The target was an anti-sigma factor antagonist.

Target sequence: MEAASRTGTPRVSRADRLSVETRPGRGPGTVVLTLDGELDHDTAEPLRDALETHSGVGRVVVDCSGLQFCDSTGLNLLLRARLRLLAAGGHVDLTGLRSPVDRIFEITGALKVFRVYEDVDAALAAPEA

Starting minibinder sequence: MSENEREFKRAAEEARKLVANDPYYKISADSMYESIGSLTEDEYKFLIKFVRQLIKEYKEANQ

The two are predicted to dock like this:
Amino acid sequence: MEAASRTGTPRVSRADRLSVETRPGRGPGTVVLTLDGELDHDTAEPLRDALETHSGVGRVVVDCSGLQFCDSTGLNLLLRARLRLLAAGGHVDLTGLRSPVDRIFEITGALKVFRVYEDVDAALAAPEA
Amino acid sequence: MSENEREFKRAAEEARKLVANDPYYKISADSMYESIGSLTEDEYKFLIKFVRQLIKEYKEANQ
Repeated sequence: MEAASRTGTPRVSRADRLSVETRPGRGPGTVVLTLDGELDHDTAEPLRDALETHSGVGRVVVDCSGLQFCDSTGLNLLLRARLRLLAAGGHVDLTGLRSPVDRIFEITGALKVFRVYEDVDAALAAPEA
Repeated sequence: MSENEREFKRAAEEARKLVANDPYYKISADSMYESIGSLTEDEYKFLIKFVRQLIKEYKEANQ
């Protein structure tokens, strides 16, 4: 139960609108970040921190199946992380894009830039190269 | 052309000019510009906000 609706006191943490869960993928050097909620200017910090923490791994797989919204701040964060990992010989891959975020990524050209998979299992089964 | 489409076109054109020399952002700006005429009204409303945010962030990072 969210306390804000029951008590009439607004919740002050907007980071609660996005959660980022980190877990290992298959093989060494792969990390899976599972997103749930809305990614925007106000909620980006947990994802920014996770991407920075793992900027030296060989592969970050971002599971977007719980991602309900993404603005330009969120997209830019992912694109910059991709550039950082590429510079170190790694990759950022996306999985599980759903409406409306998949349409946003299509229109903004993100689908031309990222390797995109149907789900995490598909991404982890794919060769690193 | 609807009001939202016209506004999105203006914002997308501004973004293209602003990021023309950044090949990273140019892909996104060109893709959005090429989408004009093939979006729903709700998509235009959202993308106007999206493009305006992109322009703001780019200026802050590169000004």

Every structure and binding outcome here was predicted by computer rather than measured.

## Mutant 1: F46Q and E57H

Our template, the best design at any given point, was initially the starting sequence. F46Q and E57H changed its third helix, where F46 rested against target F69 and I104, and E57 hydrogen-bonded to target T73. The mutant ranked worse and was dropped. No reliable complex emerged, so lost hydrophobic packing was only a guess at the cause.

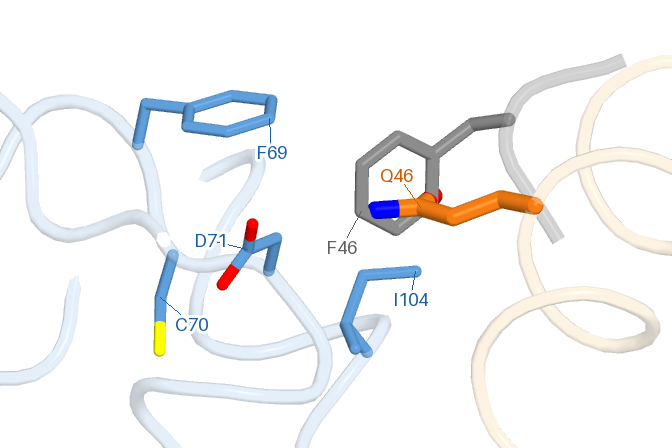
F46Q beside target F69, C70, D71 and I104, with the old side chain gray, the new one orange and the target's residues blue. Here and below, any dashes link polar atoms that lie close in one sampled model; the text goes by what most predictions agree on, which may be fewer bonds.

## Mutant 2: S38W

S38W put tryptophan into a binder loop, where the serine's backbone hydrogen-bonded to target R103. This was predicted to impair binding, and the template stood. The binder's placement was uncertain. Tryptophan could in principle make the same backbone bond, so perhaps its bulk disturbed the loop.

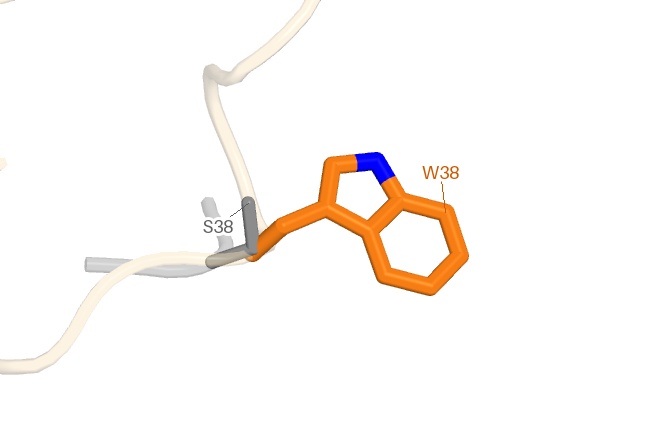
S38W, with no target residue near enough to be drawn.

## Mutant 3: E43Y and F50T

Next came E43Y and F50T in helix 3. Binder E43 formed a salt bridge with target R103, while F50 nestled among target D71, S72, L75, I104 and T108. The modelled interaction got weaker, and neither edit was kept. There was no dependable structure to inspect, but threonine was plausibly too small to fill the ring's place.

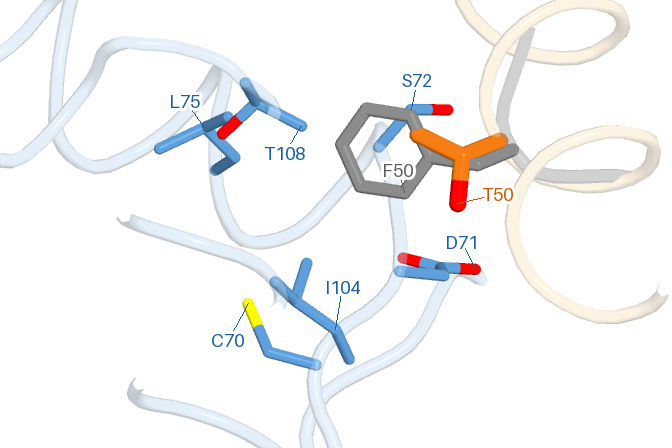
F50T laid onto the template's pose, among target C70, D71, S72, L75, I104 and T108.

## Mutant 4: L39D and Q53R

L39D changed a loop leucine lying against target I107, and Q53R changed a helix 3 glutamine that touched target S72 and hydrogen-bonded to T73. Predicted to bind more weakly, this mutant was set aside. It could not be placed with confidence. A charge beside the greasy I107 may have been costly, though the arginine could also have contributed.

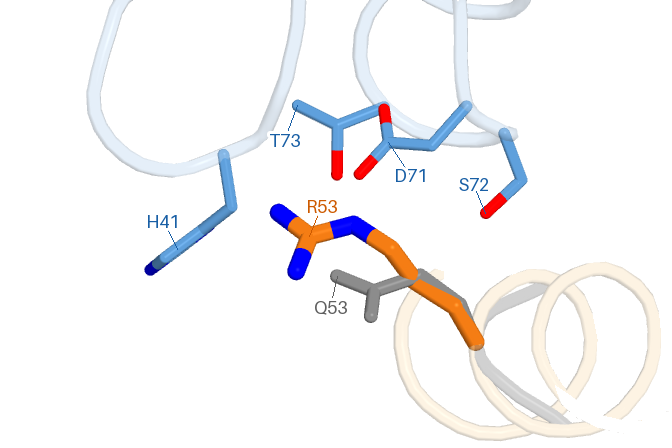
Q53R superimposed on the template's pose, near target H41, D71, S72 and T73.

## Mutant 5: I27V and M32R

Over in helix 2, the edits were I27V and M32R. Binder I27 touched target V113, while M32 lay across target I107 and T108 and shared a backbone hydrogen bond with I107. The pair ranked worse and went no further. With the geometry unresolved, either the shorter valine or a charge on this largely nonpolar patch could have been responsible.

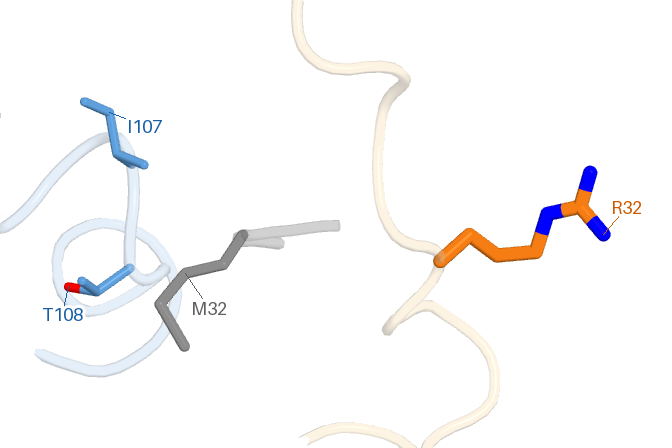
M32R overlaid on the template's pose, beside target I107 and T108.

## Mutant 6: L47F and F50H

L47F and F50H altered neighboring turns of helix 3, where L47 met target I107 and F50 filled the site around target L75 and I104. Together they were predicted to impair binding, so the template stayed. No trustworthy pose was found. Polar histidine may have suited that site poorly, but its effect could not be separated from the added bulk at 47.

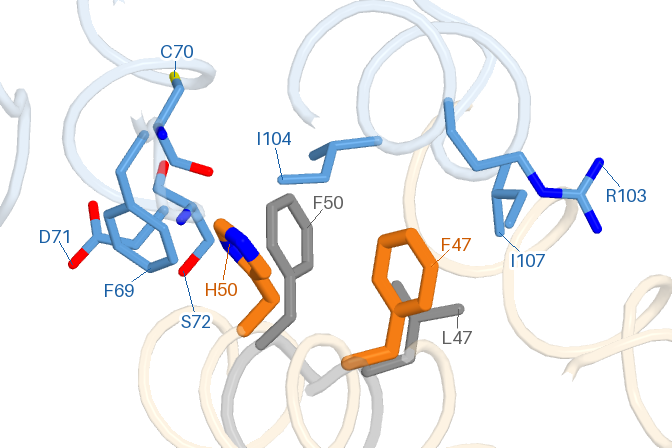
F50H and L47F with target F69, C70, D71, S72, R103, I104 and I107.

## Mutant 7: E57T

E57T shortened the helix 3 glutamate that touched and hydrogen-bonded to target T73. Predicted binding was essentially unchanged, and the template kept its glutamate. The threonine only grazed target R80, and binder Y25 lost its hydrogen bond to that arginine. Apparently this template could do without those bonds.

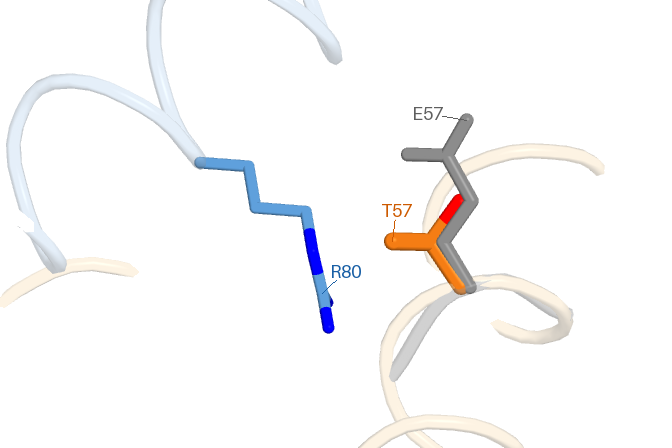
E57T near target R80, with the old binder laid onto the new pose.

## Mutant 8: S31D and Q53A

S31D replaced a helix 2 serine hydrogen-bonded to the backbone of target I107 and G109, while Q53A removed the side chain reaching target S72 and T73. The modelled interaction weakened, and both edits were discarded. The new contacts could not be established. Aspartate cannot donate a hydrogen bond as serine does, which offered one possible explanation.

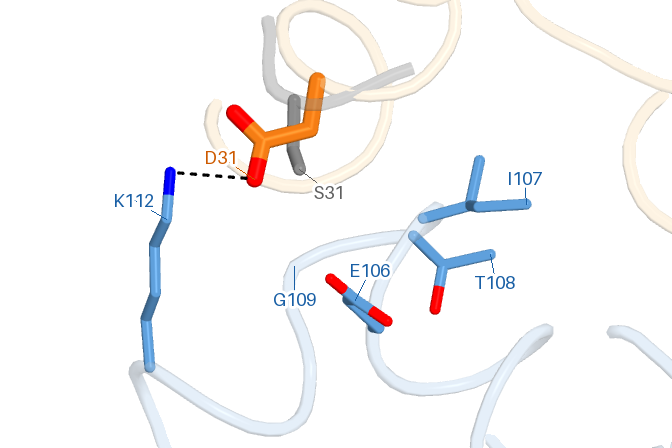
S31D with target E106, I107, T108, G109 and K112.

## Mutant 9: S28A and S38A

S28A and S38A each removed a hydroxyl. S28, in helix 2, hydrogen-bonded to the backbone of target T108, and loop residue S38 used its own backbone to reach target R103. This mutant ranked worse and was not kept. It had no convincing pose, leaving a lost bond at 28 and an altered loop both plausible.

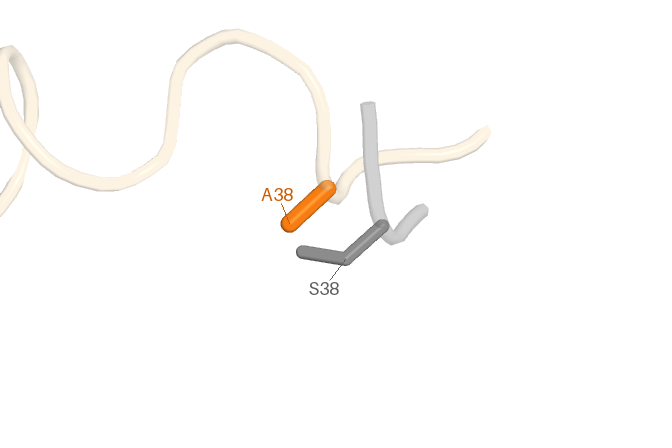
S38A, with no target residue within drawing distance.

## Mutant 10: Y24M

Y24M exchanged a helix 2 tyrosine that leaned on target L79 and L83. The edit was predicted to improve binding, and this mutant became the template. Methionine kept those contacts and added target R80, although binder Q53 stopped packing against target S72. A flexible, nonpolar chain probably fitted the leucines better than a rigid ring.

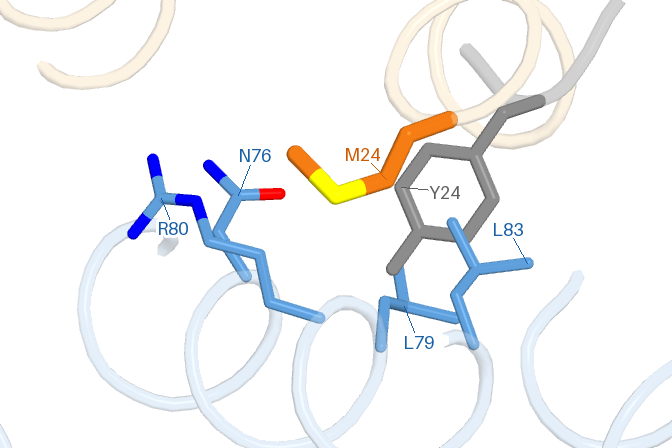
Y24M among target N76, L79, R80 and L83.

## Mutant 11: M24Q

M24Q replaced that same methionine, now lying against target L79, R80 and L83. The mutant was predicted to bind more weakly, so methionine stayed. Glutamine still reached the leucines but lost R80. Since the two side chains are similar in length, the likely problem was a polar amide on a hydrophobic surface.

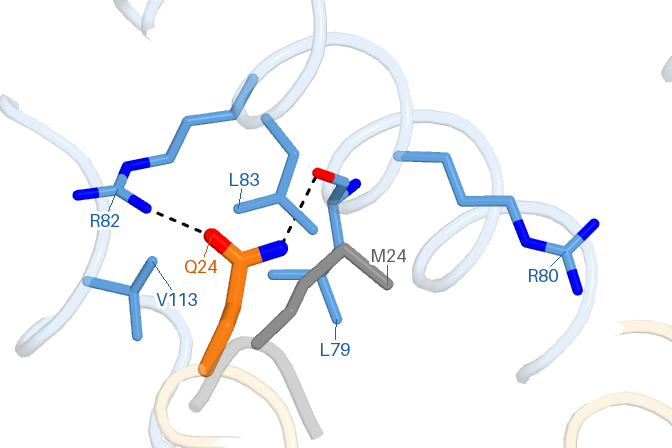
M24Q with target L79, R80, R82, L83 and V113, the old binder overlaid on the new pose.

## Mutant 12: E57V

E57V changed the helix 3 glutamate, which in this template hydrogen-bonded to target T73 and N76. It ranked worse and was dropped. Valine made no lasting target contact; elsewhere, binder E34 gained a salt bridge to target K112, and S31 lost its packing against target T108. Threonine had been tolerated here, so polarity may have mattered, though the templates differed.

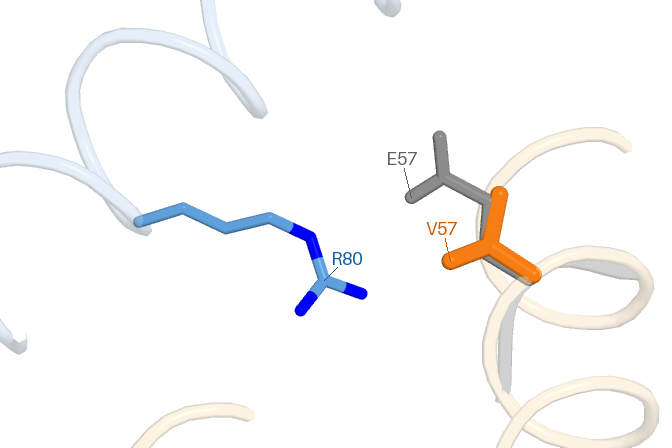
E57V near target R80, with the old binder superimposed on the new pose.

## Mutant 13: S31F

S31F swapped the helix 2 serine that touched target T108 and bonded to the backbone of I107 and G109. The modelled interaction got far weaker, and serine was retained. No credible arrangement of the complex emerged. Most likely a large ring without a hydroxyl could neither fit so close to the target's backbone nor bond to it.

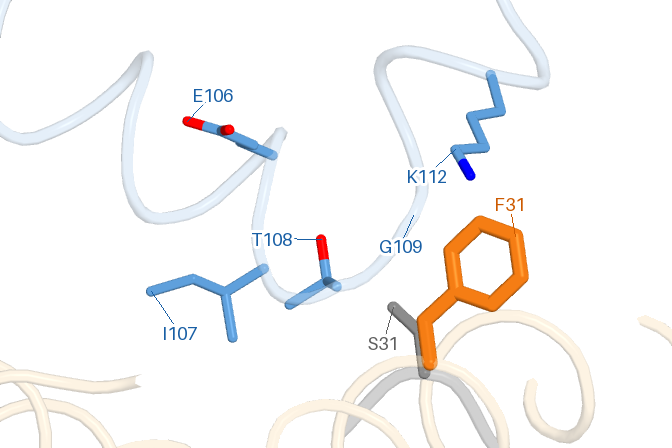
S31F beside target E106, I107, T108, G109 and K112.

## Mutant 14: L47M and L54F

L47M and L54F replaced two helix 3 leucines. L47 touched target I107, while L54 touched target S72 and bonded to it through the backbone. This mutant was predicted to bind far more tightly and became the template.

M47 still met I107, and F54 kept the backbone bond but not the packing. Binder Q53 gained a hydrogen bond to target D71 and settled against S72 again. The helix may have seated better, but these modest changes hardly explained so large a gain, and neither edit could be credited alone.

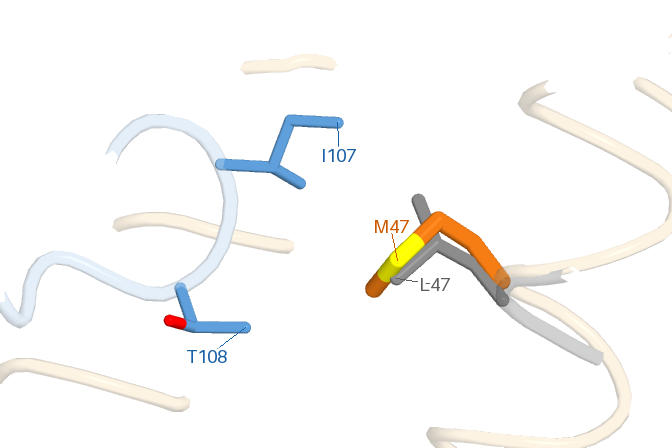
L47M next to target I107 and T108.

## Mutant 15: E34L and E43Q

E34L in helix 2 and E43Q in helix 3 neutralized glutamates that formed salt bridges with target K112 and R103, respectively. The mutant ranked about the same, leaving the template in place. L34 had no stable partner, and Q43 merely brushed R103. Perhaps the bridges added little, or new contacts, such as binder S31 bonding to the backbone of target E106, compensated.

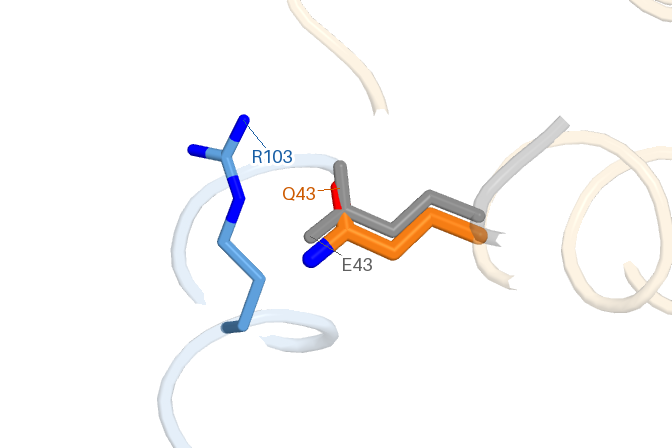
E43Q beside target R103.

## Mutant 16: Y25F and F50M

Y25F changed a helix 2 tyrosine that hydrogen-bonded to target N76 and touched L79, and F50M replaced the ring beside target L75 and I104. They were predicted to impair binding severely and were discarded. F25 touched N76 without bonding to it, and binder F54 lost its bond to target S72. M50 kept all the ring's partners, so the missing hydroxyl, a looser fit at 50, or both may have mattered.

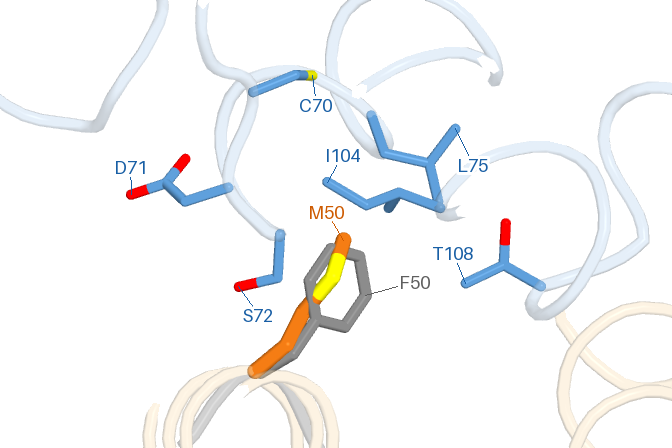
F50M among target C70, D71, S72, L75, I104 and T108.

## Mutant 17: M24S and E43D

M24S and E43D shortened the methionine then resting on target R80 and L83 and the glutamate paired with target R103. The result ranked far worse, and the template held. S24 scarcely reached L83. D43 kept the salt bridge and touched target I107, but binder S38 lost its bond to R103. Lost hydrophobic coverage at 24 would agree with M24Q, though this pair could not establish it.

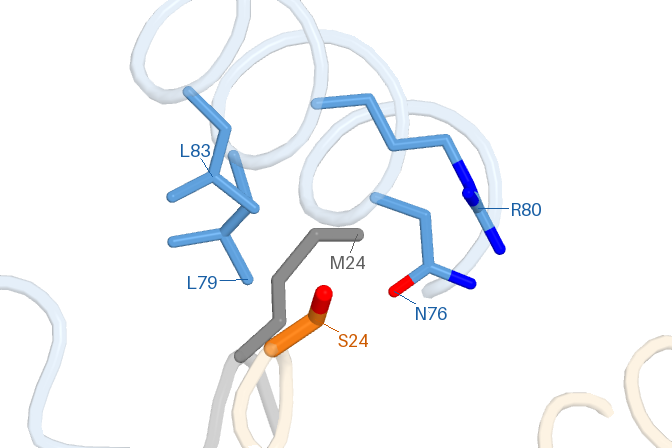
M24S with target N76, L79, R80 and L83.

## Mutant 18: F50L and E57R

In helix 3, F50L replaced the ring contacting target D71, S72, L75, I104 and T108, and E57R reversed the charge of a residue hydrogen-bonded to target S72 and T73. The modelled interaction became much weaker, and neither edit survived. Leucine reached only I104, while arginine bonded to target H41 instead. Binder Y25 and Q53 also lost their bonds to target N76 and T73. An underfilled site at 50 seemed a likely contributor.

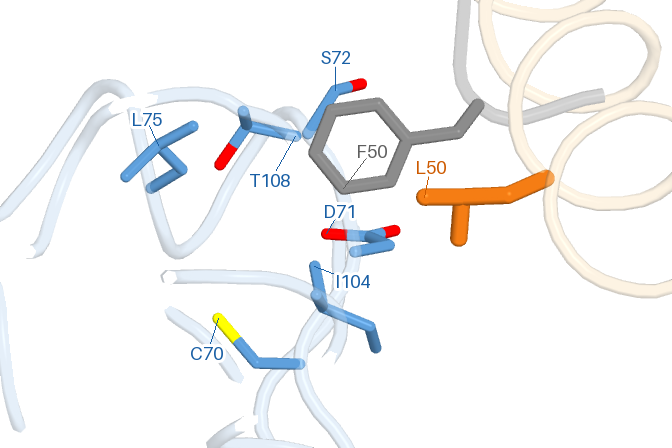
F50L among target C70, D71, S72, L75, I104 and T108.

## Mutant 19: F8Y and S28I

F8Y changed a helix 1 residue with no consistent target contact, and S28I replaced the helix 2 serine bonded to the backbone of target T108. The pair was predicted to improve binding, and both edits were kept.

Y8 only skimmed target I107, whereas I28 settled against target L79 and T108. Binder M24 traded target R80 for V113, I27 gained target K112, and M32 lost its packing and backbone bond with target I107. Added hydrophobic contact at 28 was the likelier explanation, although neither edit was tried alone.

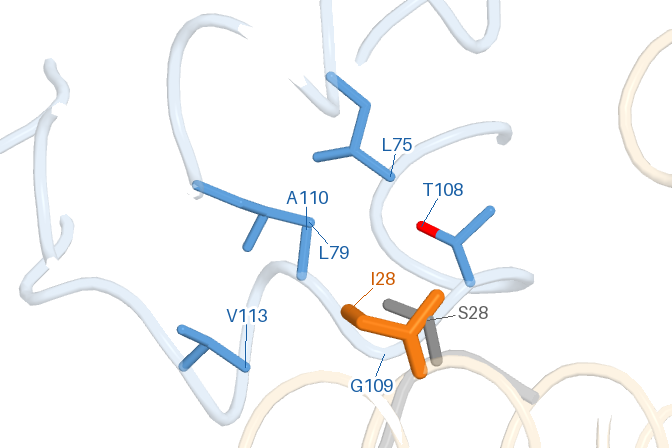
S28I among target L75, L79, T108, G109, A110 and V113.

## What the target wanted

The best design overall was mutant 19, carrying F8Y, Y24M, S28I, L47M and L54F. It ranked far better than the start, and its interface was predicted with confidence.

Final sequence: MSENEREYKRAAEEARKLVANDPMYKIIADSMYESIGSLTEDEYKFMIKFVRQFIKEYKEANQ

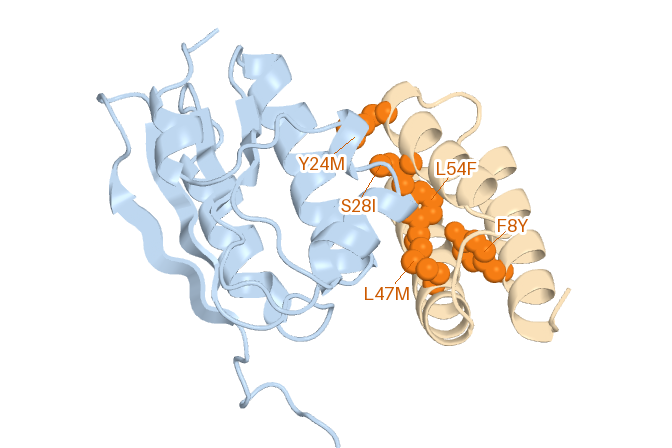
The whole final complex, with the target pale blue, the binder pale orange and side chains that differ from the start as orange spheres.

So what did the predictions favor? On binder helix 2, they favored nonpolar side chains facing target L79, L83 and V113: methionine at 24, with isoleucines at 27 and 28. Beside these sat a tyrosine at 25, bonding to target N76, and a small hydrogen-bond donor, serine, at 31 against the target's backbone.

On helix 3, they favored phenylalanine at 50, beside target L75 and I104. Every mutant that replaced it ranked worse, though each carried a second edit. Binder L39, F46 and M47 extended the hydrophobic surface over target F69, I104 and I107, with M47 and F54 favored as a pair. Polar Q53 and E57 met target S72 and T73, while the salt bridges from binder 34 and 43 looked negotiable.

The predictions argued against polar residues at 24, bulky rings at 31 or 38, valine at 57 and, less directly, anything smaller or more polar than phenylalanine at 50.